Target, the fruit fly Enhancer of yellow 2 transcription factor: MPNSKETGTDPDPVDDLKLSGSDSVALKDLLQKRLLECGWRKDIEEMIRHTIEERGVANLSRDQLAAEIVPHARALVPDVIKKEMLMRVRAALESSLPPEKN

Starting antibody Fv: VH: EVQLVESGGGLVQPGGSLRLSCAASGFYFKIYIMNWVRQAPGKGLEWVGEIKIKANSYTTHYAESVKGRFTISRDDSKNSLYLQMNSLKTEDTAVYYCARLEYRGPDGGYIDSGFDPWGQGTTVTVSS VL: DIVMTQTPLSLSVTPGQPASISCKSSQSLVRDEGTTLLNWVLQKPGQSPQRLIYEVSKRASGVPDRFSGSGSGTDFTLKISRVEAEDVGVYYCMQLFSLPTFGQGTKLEIK

Modelled complex:
């Protein structure tokens, strides 16, 4: 039962770190900003319009449209943005080492 | 209908240059990795190269036999794929196909399910 | 480069009889998530190549169920349970594990 107390001896804190709630929100906001700036949302909107025009609105359920769009939406995320987000997650984990608390 | 149409083939002397085009229609071109494949007379299929999408910074990869001599580009606004061939050799004589890299569907991403469709091909003859 | 080796290179079959084509890769085609990136491509006489089978055993749209693919790792087989006249052409295996490479092709003829 490894919820043992820490009694002032520091284990390697990096192994146990999770992003804070505030870091997580900040990184999500940054990702959204970067995707908007690069035109990702516009590309998704264009792809949706093209799919509806090709198939006809009467021939697509919402589930079918989502299933077709989601993999392409992931593939449209620029590699440079993925790399930036990974670097910032690592930096946030490294800098979030707390001082000892009560 | 989903369609790829190559053009620009012809007769050229060794050391010469030629530019091939591939016009795409019936699908959202800019989300697909595109490929060139060639077939020398009486021979099998040989992959020439690929160009990825904007999200991948349009990165290209080439077969060793053409690296440094051929350049793939694309213009997403014109639904067009290009192959610039320089320093042509007689062994470059072939039918050149463009092909779309298809993927496994909604959750497959770029785990590819092969080339579909293929174009009709354009013939390049490199001869003195 | 991954080398793809097909056998036989030529196959002559009586209509209605089965056919079998082997393809061997010089290394495993299995990605970490378990997907095996082996395709079969058919080129009928005078036509462009067309996708036949993907991911070892999955038939492309419009491909009859008399075509089946099987195999694992480095050894793959395409089978046609009953060959028909429209099946004439050259069959290529192709890997997409890395930069694409094709087998030499197997020419299927009706005798």
């Amino acid at each position: 039962m490894p919820n043992s107390k820490e009694t002032g001896t520091d284990p390697d804190p990096v192994d146990d770190l999770k992003l804070s709630g505030s870091d997580s929100v900040a990184l999500k906001d940054l990702l959204q900003k970067r995707l908007l700036e690069c035109g990702w949302r516009k590309d998704i909107e264009e792809m949706i319009r093209h799919t509806i025009e090709e198939r006809g609105v009467a021939n697509l359920s919402r589930d079918q449209l989502a299933a077709e769009i989601v993999p392409h939406a992931r593939a449209l995320v620029p590699d440079v943005i993925k790399k930036e987000m990974l670097m910032r997650v690592r930096a946030a984990l490294e800098s979030s080492l707390p001082p000892e608390k009560n | 209908e989903v369609q790829l149409v190559e053009s620009g083939g012809g007769l050229v002397q060794p050391g010469g240059s030629l530019r091939l085009s591939c016009a795409a229609s019936g699908f959202y071109f800019k989300i697909y990795i595109m490929n060139w494949v060639r077939q020398a007379p009486g021979k099998g299929l040989e992959w020439v190269g690929e160009i990825k999408i904007k999200a991948n910074s349009y990165t290209t990869h080439y077969a060793e036999s053409v690296k440094g001599r051929f350049t793939i580009s694309r213009d997403d606004s014109k639904n067009s794929l290009y192959l610039q061939m320089n320093s042509l050799k007689t062994e470059d004589t072939a039918v050149y196909y463009c092909a779309r890299l298809e993927y496994r569907g909604p959750d497959g991403g770029y785990i590819d399910s092969g080339f579909d469709p293929w174009g009709q091909g354009t013939t390049v003859t490199v001869s003195s | 480069d991954i080398v793809m080796t097909q056998t036989p290179l030529s196959l002559s079959v009586t209509p209605g009889q089965p056919a079998s084509i082997s393809c061997k890769s010089s290394q495993s085609l299995v990605r970490d998530e378990g997907t095996t990136l082996l395709n079969w491509v058919l080129q009928k006489p005078g036509q462009s190549p067309q996708r036949l089978i993907y991911e070892v055993s999955k038939r492309a749209s419009g491909v009859p169920d008399r075509f089946s693919g099987s195999g694992s790792g480095t050894d793959f087989t395409l089978k046609i349970s009953r060959v028909e006249a429209e099946d004439v052409g050259v069959y290529y295996c192709m890997q997409l594990f890395s930069l694409p490479t094709f087998g030499q092709g197997t020419k299927l003829e009706i005798k």

The site is largely helical and combines acidic residues (Asp43, Glu46, Asp79), histidines (His50, His72) and nonpolar residues (Met47, Ala75, Leu76). Numbering is sequential along each chain shown. In CDR-H1, heavy-chain Tyr28 and Lys30 meet the target around Glu46, while heavy-chain Ile31 and Tyr32 rest against target His72. CDR-H2 reaches target Leu76 and Asp79, and CDR-H3 meets target His72 and Ala75.

All structures and binding outcomes here are computed, not measured. Each mutant is made from and compared with the reference, the best design so far.

Which binds more strongly, the reference or a mutant with heavy-chain Tyr103 to Ile and Asp107 to Gly?

Prediction: Neither; they look equivalent. In CDR-H3, Ile103 still lies against target His72 but cannot make the tyrosine's hydrogen bond, and Gly107 gives up a marginal contact with target Arg74. The pose shifts, letting heavy-chain Tyr28 hydrogen-bond to target Asp43 and heavy-chain Arg104 lean on target Glu68, which may offset the losses. The starting design remains the reference.

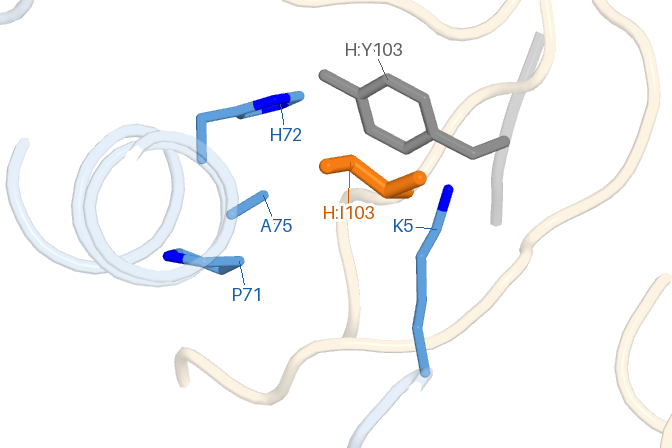
Heavy-chain Tyr103 to Ile, with the old side chain in gray, the new one in orange, and target Lys5, Pro71, His72 and Ala75 in blue. Here and below, any dashes link polar atoms that lie close in one sampled model; a bond that most other predictions lack is treated as absent in the text.

What does heavy-chain Tyr103 to Asn do to the interaction with the target?

Prediction: It tightens the interaction. The small amide keeps a hydrogen bond to target His72 without the ring's packing. In a shifted pose, heavy-chain Arg104 settles against that histidine and forms a salt bridge with target Glu68, so the benefit may come through this neighbor. Asn103 is carried forward.

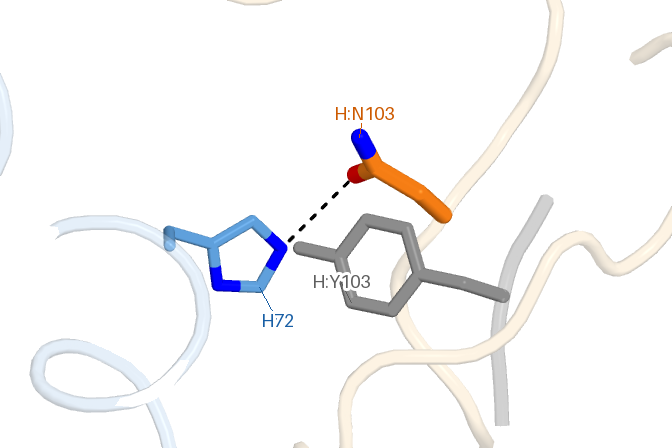
Heavy-chain Tyr103 to Asn, beside target His72.

Is binding preserved with heavy-chain Ala55 to Ile and Gly108 to His?

Prediction: No, it is greatly reduced. In the reference, Ala55 of CDR-H2 touches target Leu76 and makes a backbone-to-backbone hydrogen bond with target Asp79, while Gly108 of CDR-H3 skims target Ala67 and Glu68. The mutant cannot be placed reliably. Larger side chains may crowd these close approaches, though neither mutation can be blamed alone. Both are dropped.

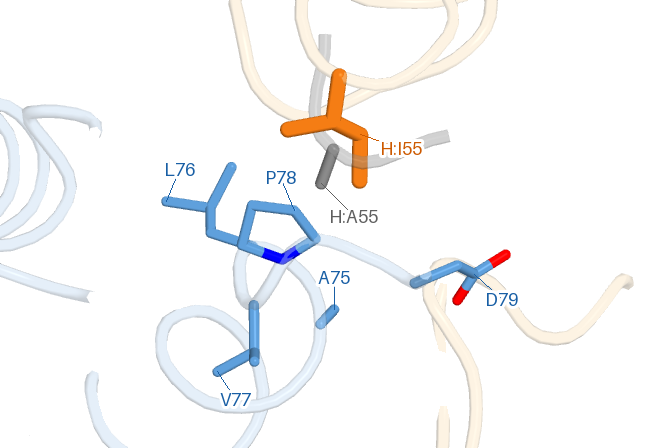
Heavy-chain Ala55 to Ile, with target Ala75 through Asp79.

How does a mutant with heavy-chain Ile31 to Ser and Asn103 to Ile rank against the reference?

Prediction: The mutant appears to bind more strongly. Ile31 lies against target Met47 and Leu76; Ser31 keeps the leucine contact and engages target His72 through packing and both backbone and side-chain hydrogen bonds. Ile103 trades a hydrogen bond to that histidine for packing against target Pro71 and His72.

As the pose shifts, heavy-chain Tyr32 gains a hydrogen bond to target His72, and heavy-chain Ile53 reaches target Ala75 and Leu76. Heavy-chain Arg104 loses its contacts with target Glu68 and His72, and heavy-chain Lys30 its salt bridge with target Asp43. A closer fit around the histidine plausibly outweighs these losses. The mutations share the credit, and both are kept.

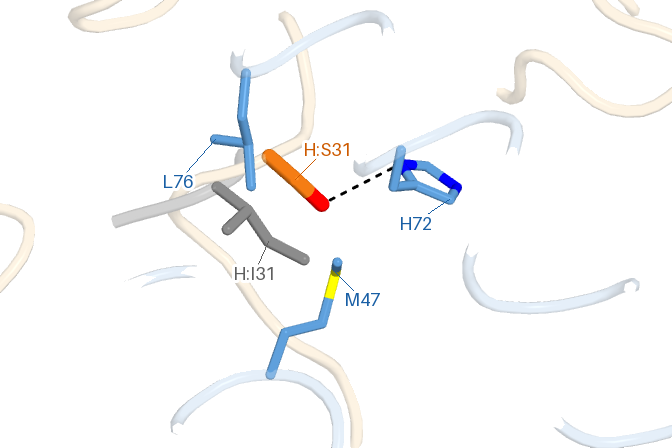
Heavy-chain Ile31 to Ser, with target Met47, His72 and Leu76.

What happens to the interaction with heavy-chain Gly26 to Ala and Pro106 to Ile?

Prediction: It tightens. In CDR-H1, Gly26 grazes target His50 and Glu54, and Ala26 grazes only the latter. In CDR-H3, Pro106 has no lasting target contact, whereas the Ile106 backbone hydrogen-bonds to target Arg74. Removing proline's constraint may let the loop make this bond, although the mutations are not tested separately. Both enter the reference.

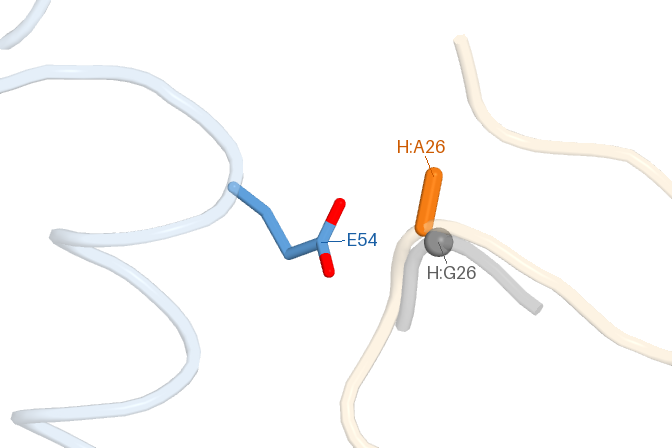
Heavy-chain Gly26 to Ala, near target Glu54.

Does a mutant with heavy-chain Ala26 to Gly and Tyr28 to Lys preserve binding?

Prediction: No, binding falls sharply, and no dependable pose emerges. Ala26 only brushes target Glu54, but Tyr28 lies across target Glu46, Met47 and His50, hydrogen-bonding to that glutamate and to the target's Asp43 backbone. Because earlier designs accommodate Gly26, losing the ring is the likelier cause, even though lysine's charge might seem suited to these acids. The reference stands.

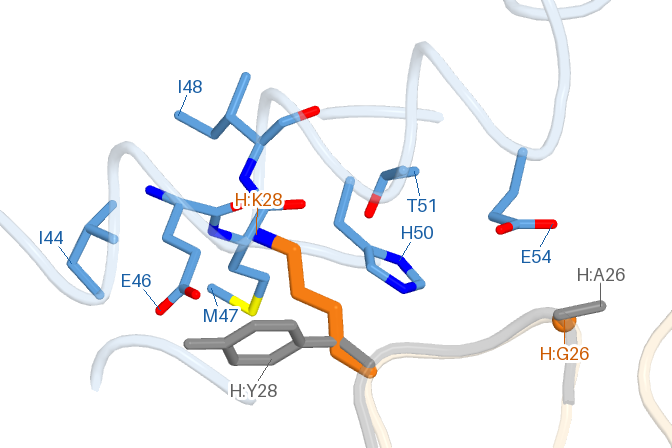
Heavy-chain Tyr28 to Lys and Ala26 to Gly, laid onto the reference pose near target Glu46, Met47, His50 and Glu54.

Which is the stronger binder, the reference or a mutant with heavy-chain Ala26 to Asn and Tyr110 to Trp?

Prediction: They look about equal. Asn26 makes fuller contact with target Glu54. In CDR-H3, Trp110 retains the tyrosine's packing against target Arg74 and Ala75 but loses target Pro71. Either aromatic residue may serve here, or a gain and a loss may cancel. Neither mutation is kept.

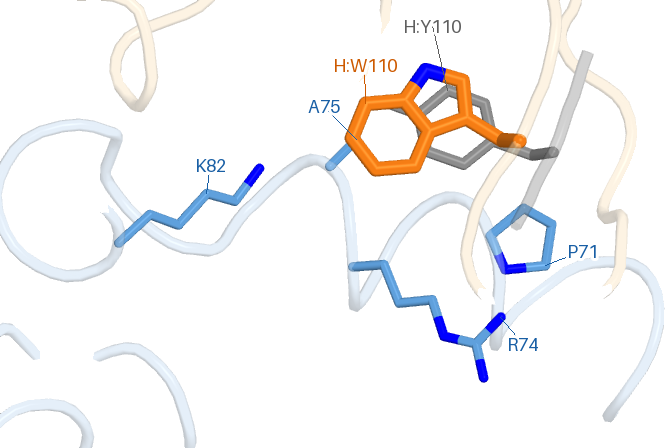
Heavy-chain Tyr110 to Trp, with target Pro71, Arg74, Ala75 and Lys82.

How does heavy-chain Ser31 to Arg affect the interaction?

Prediction: It loosens the interaction. Arginine adds packing against target Met47 and Ala75 and still hydrogen-bonds to target His72, but serine's backbone bond to that histidine disappears. Heavy-chain Tyr32 also loses its hydrogen bond there, and heavy-chain Ile53 leaves target Ala75. The long side chain seems to reach more surface at the expense of its neighbors' fit. Ser31 stays.

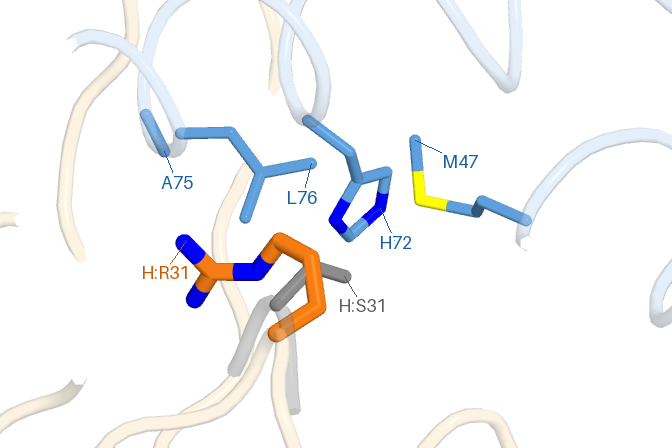
Heavy-chain Ser31 to Arg, among target Met47, His72, Ala75 and Leu76.

Is binding maintained with heavy-chain Tyr32 to Ser and Glu102 to Tyr?

Prediction: No, it is reduced. Tyr32 offers target His72 both a ring and a hydrogen bond, while Ser32 hardly reaches it. The pose shifts, and heavy-chain Ile53 loses contact with target Ala75. Position 102 in CDR-H3 has no consistent target contact in either form, so the shortened side chain at 32 is the more direct explanation, though an indirect effect from 102 remains possible. The reference is unchanged.

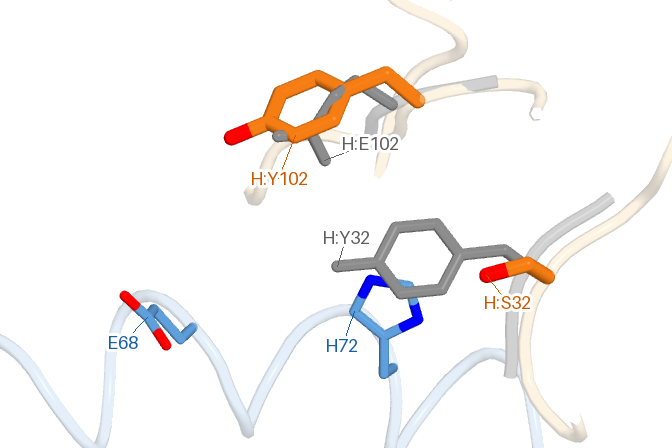
Heavy-chain Tyr32 to Ser and Glu102 to Tyr, with target Glu68 and His72.

Where does a mutant with heavy-chain Ala26 to Gly and Glu102 to Lys rank against the reference?

Prediction: The two appear to bind equally well. Position 26 still grazes target Glu54, and reversing the charge at 102 creates no stable contact. This hints that the earlier gain owes more to heavy-chain Ile106 than to Ala26, without isolating either. The reference is retained.

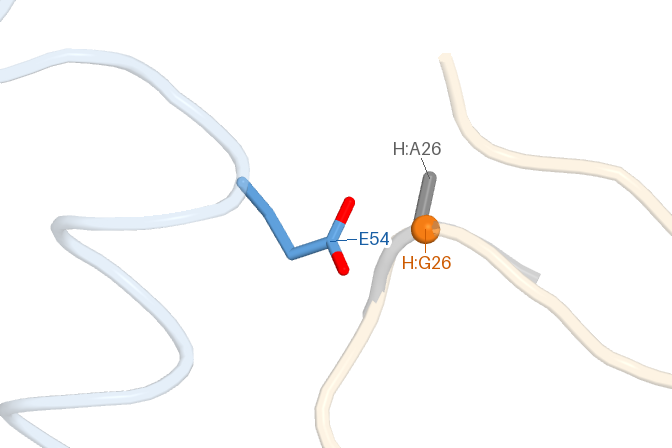
Heavy-chain Ala26 to Gly, near target Glu54.

What do heavy-chain Tyr32 to Leu and Ala55 to Lys do to the interaction?

Prediction: They loosen it severely, leaving no trustworthy pose to inspect. Leucine's side chain cannot reproduce the tyrosine's hydrogen bond to target His72. Lysine could complement target Asp79 in charge, but may be too large where alanine permits a backbone-to-backbone bond. Either or both could be responsible, and neither is carried forward.

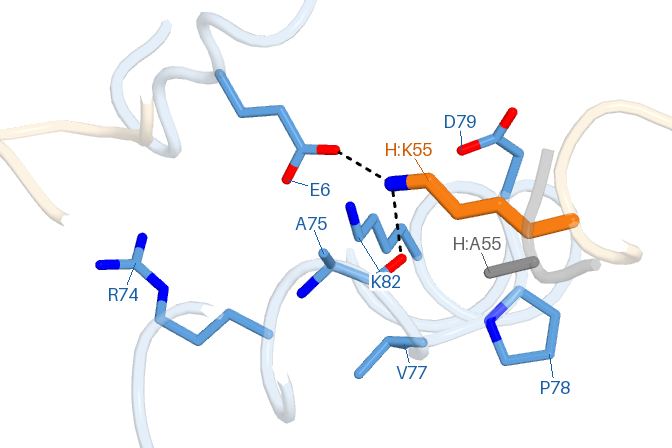
Heavy-chain Ala55 to Lys, with target residues including Ala75, Pro78, Asp79 and Lys82.

Is binding preserved with heavy-chain Lys52 to Arg and light-chain Lys58 to Asn?

Prediction: Yes, essentially. Neither lysine holds a target contact. Arg52 in CDR-H2 just reaches target Ser4, and Asn58 in CDR-L2 remains unengaged, consistent with both lying outside the main interface. The reference stays as it is.

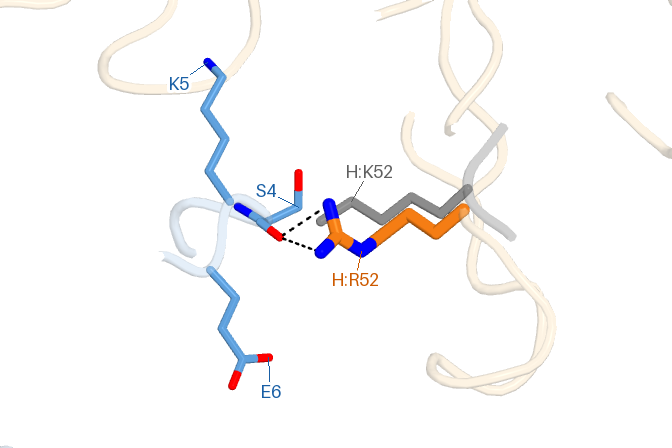
Heavy-chain Lys52 to Arg, with target Ser4, Lys5 and Glu6.

Which binds more strongly, a mutant with heavy-chain Phe27 to His and Tyr28 to His, or the reference?

Prediction: The reference, by a wide margin. The mutant's placement is too uncertain to assign contacts. Histidine may be too short and polar to replace Tyr28 across target Glu46, Met47 and His50. Phe27 only skims target His50 but could help shape CDR-H1, so its replacement may matter too. Both mutations are discarded.

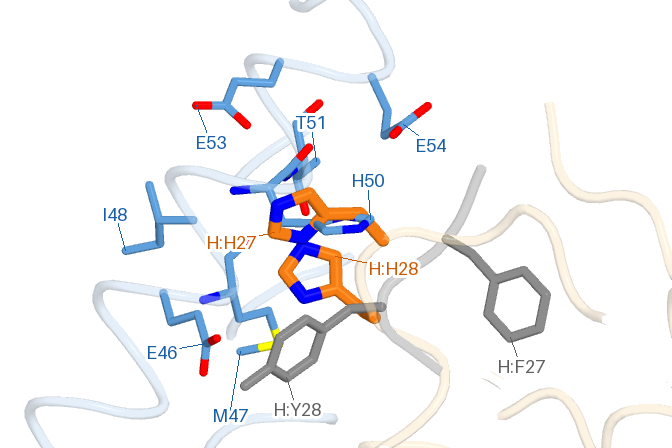
Heavy-chain Tyr28 to His and Phe27 to His, laid onto the reference pose near target Glu46, Met47, His50 and Glu54.

What effect does heavy-chain Ala26 to His have on the interaction?

Prediction: Nothing notable; the interaction holds. Histidine turns a glancing contact with target Glu54 into packing and a hydrogen bond. The contacts do not explain the lack of benefit, though a bond at the interface's edge may merely replace one with water. Ala26 stays.

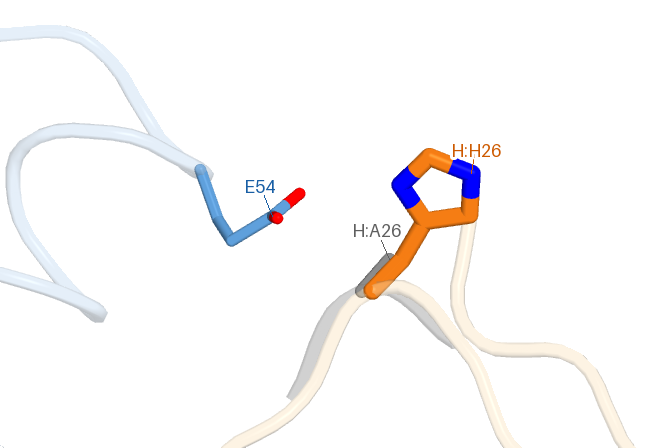
Heavy-chain Ala26 to His, beside target Glu54.

The best design overall: VH: EVQLVESGGGLVQPGGSLRLSCAASAFYFKSYIMNWVRQAPGKGLEWVGEIKIKANSYTTHYAESVKGRFTISRDDSKNSLYLQMNSLKTEDTAVYYCARLEIRGIDGGYIDSGFDPWGQGTTVTVSS VL: DIVMTQTPLSLSVTPGQPASISCKSSQSLVRDEGTTLLNWVLQKPGQSPQRLIYEVSKRASGVPDRFSGSGSGTDFTLKISRVEAEDVGVYYCMQLFSLPTFGQGTKLEIK

It differs from the start by heavy-chain Gly26 to Ala, Ile31 to Ser, Tyr103 to Ile and Pro106 to Ile. Its predicted binding is far stronger than the starting design's, and its interface is modelled with confidence.

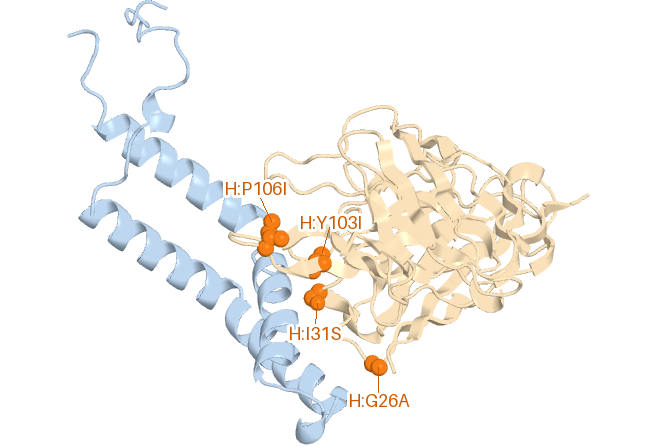
The whole final complex, with the target in pale blue, the antibody in pale orange and side chains that differ from the start as orange spheres.

The predictions favor a binder that surrounds target His72 with a small polar residue at heavy-chain 31, tyrosine at 32 and, alongside Ser31, isoleucine at 103. Around target Glu46, the favored design keeps the ring and hydroxyl of heavy-chain Tyr28 and the positive charge of heavy-chain Lys30. Heavy-chain Ile53, Ala55 and an aromatic residue at 110 cover the nonpolar patch at target Ala75 and Leu76. Hydrogen bonds complete the interface, from heavy-chain Asn56 and the Ala55 backbone to target Asp79, and from the backbones of heavy-chain Ile106 and Gly109 to target Arg74.

Heavy-chain 26 accepts several side chains with little predicted effect. The predictions argue against arginine at heavy-chain 31 and, on the evidence of paired mutations, against enlarging heavy-chain Ala55 or replacing heavy-chain Tyr28 or Tyr32.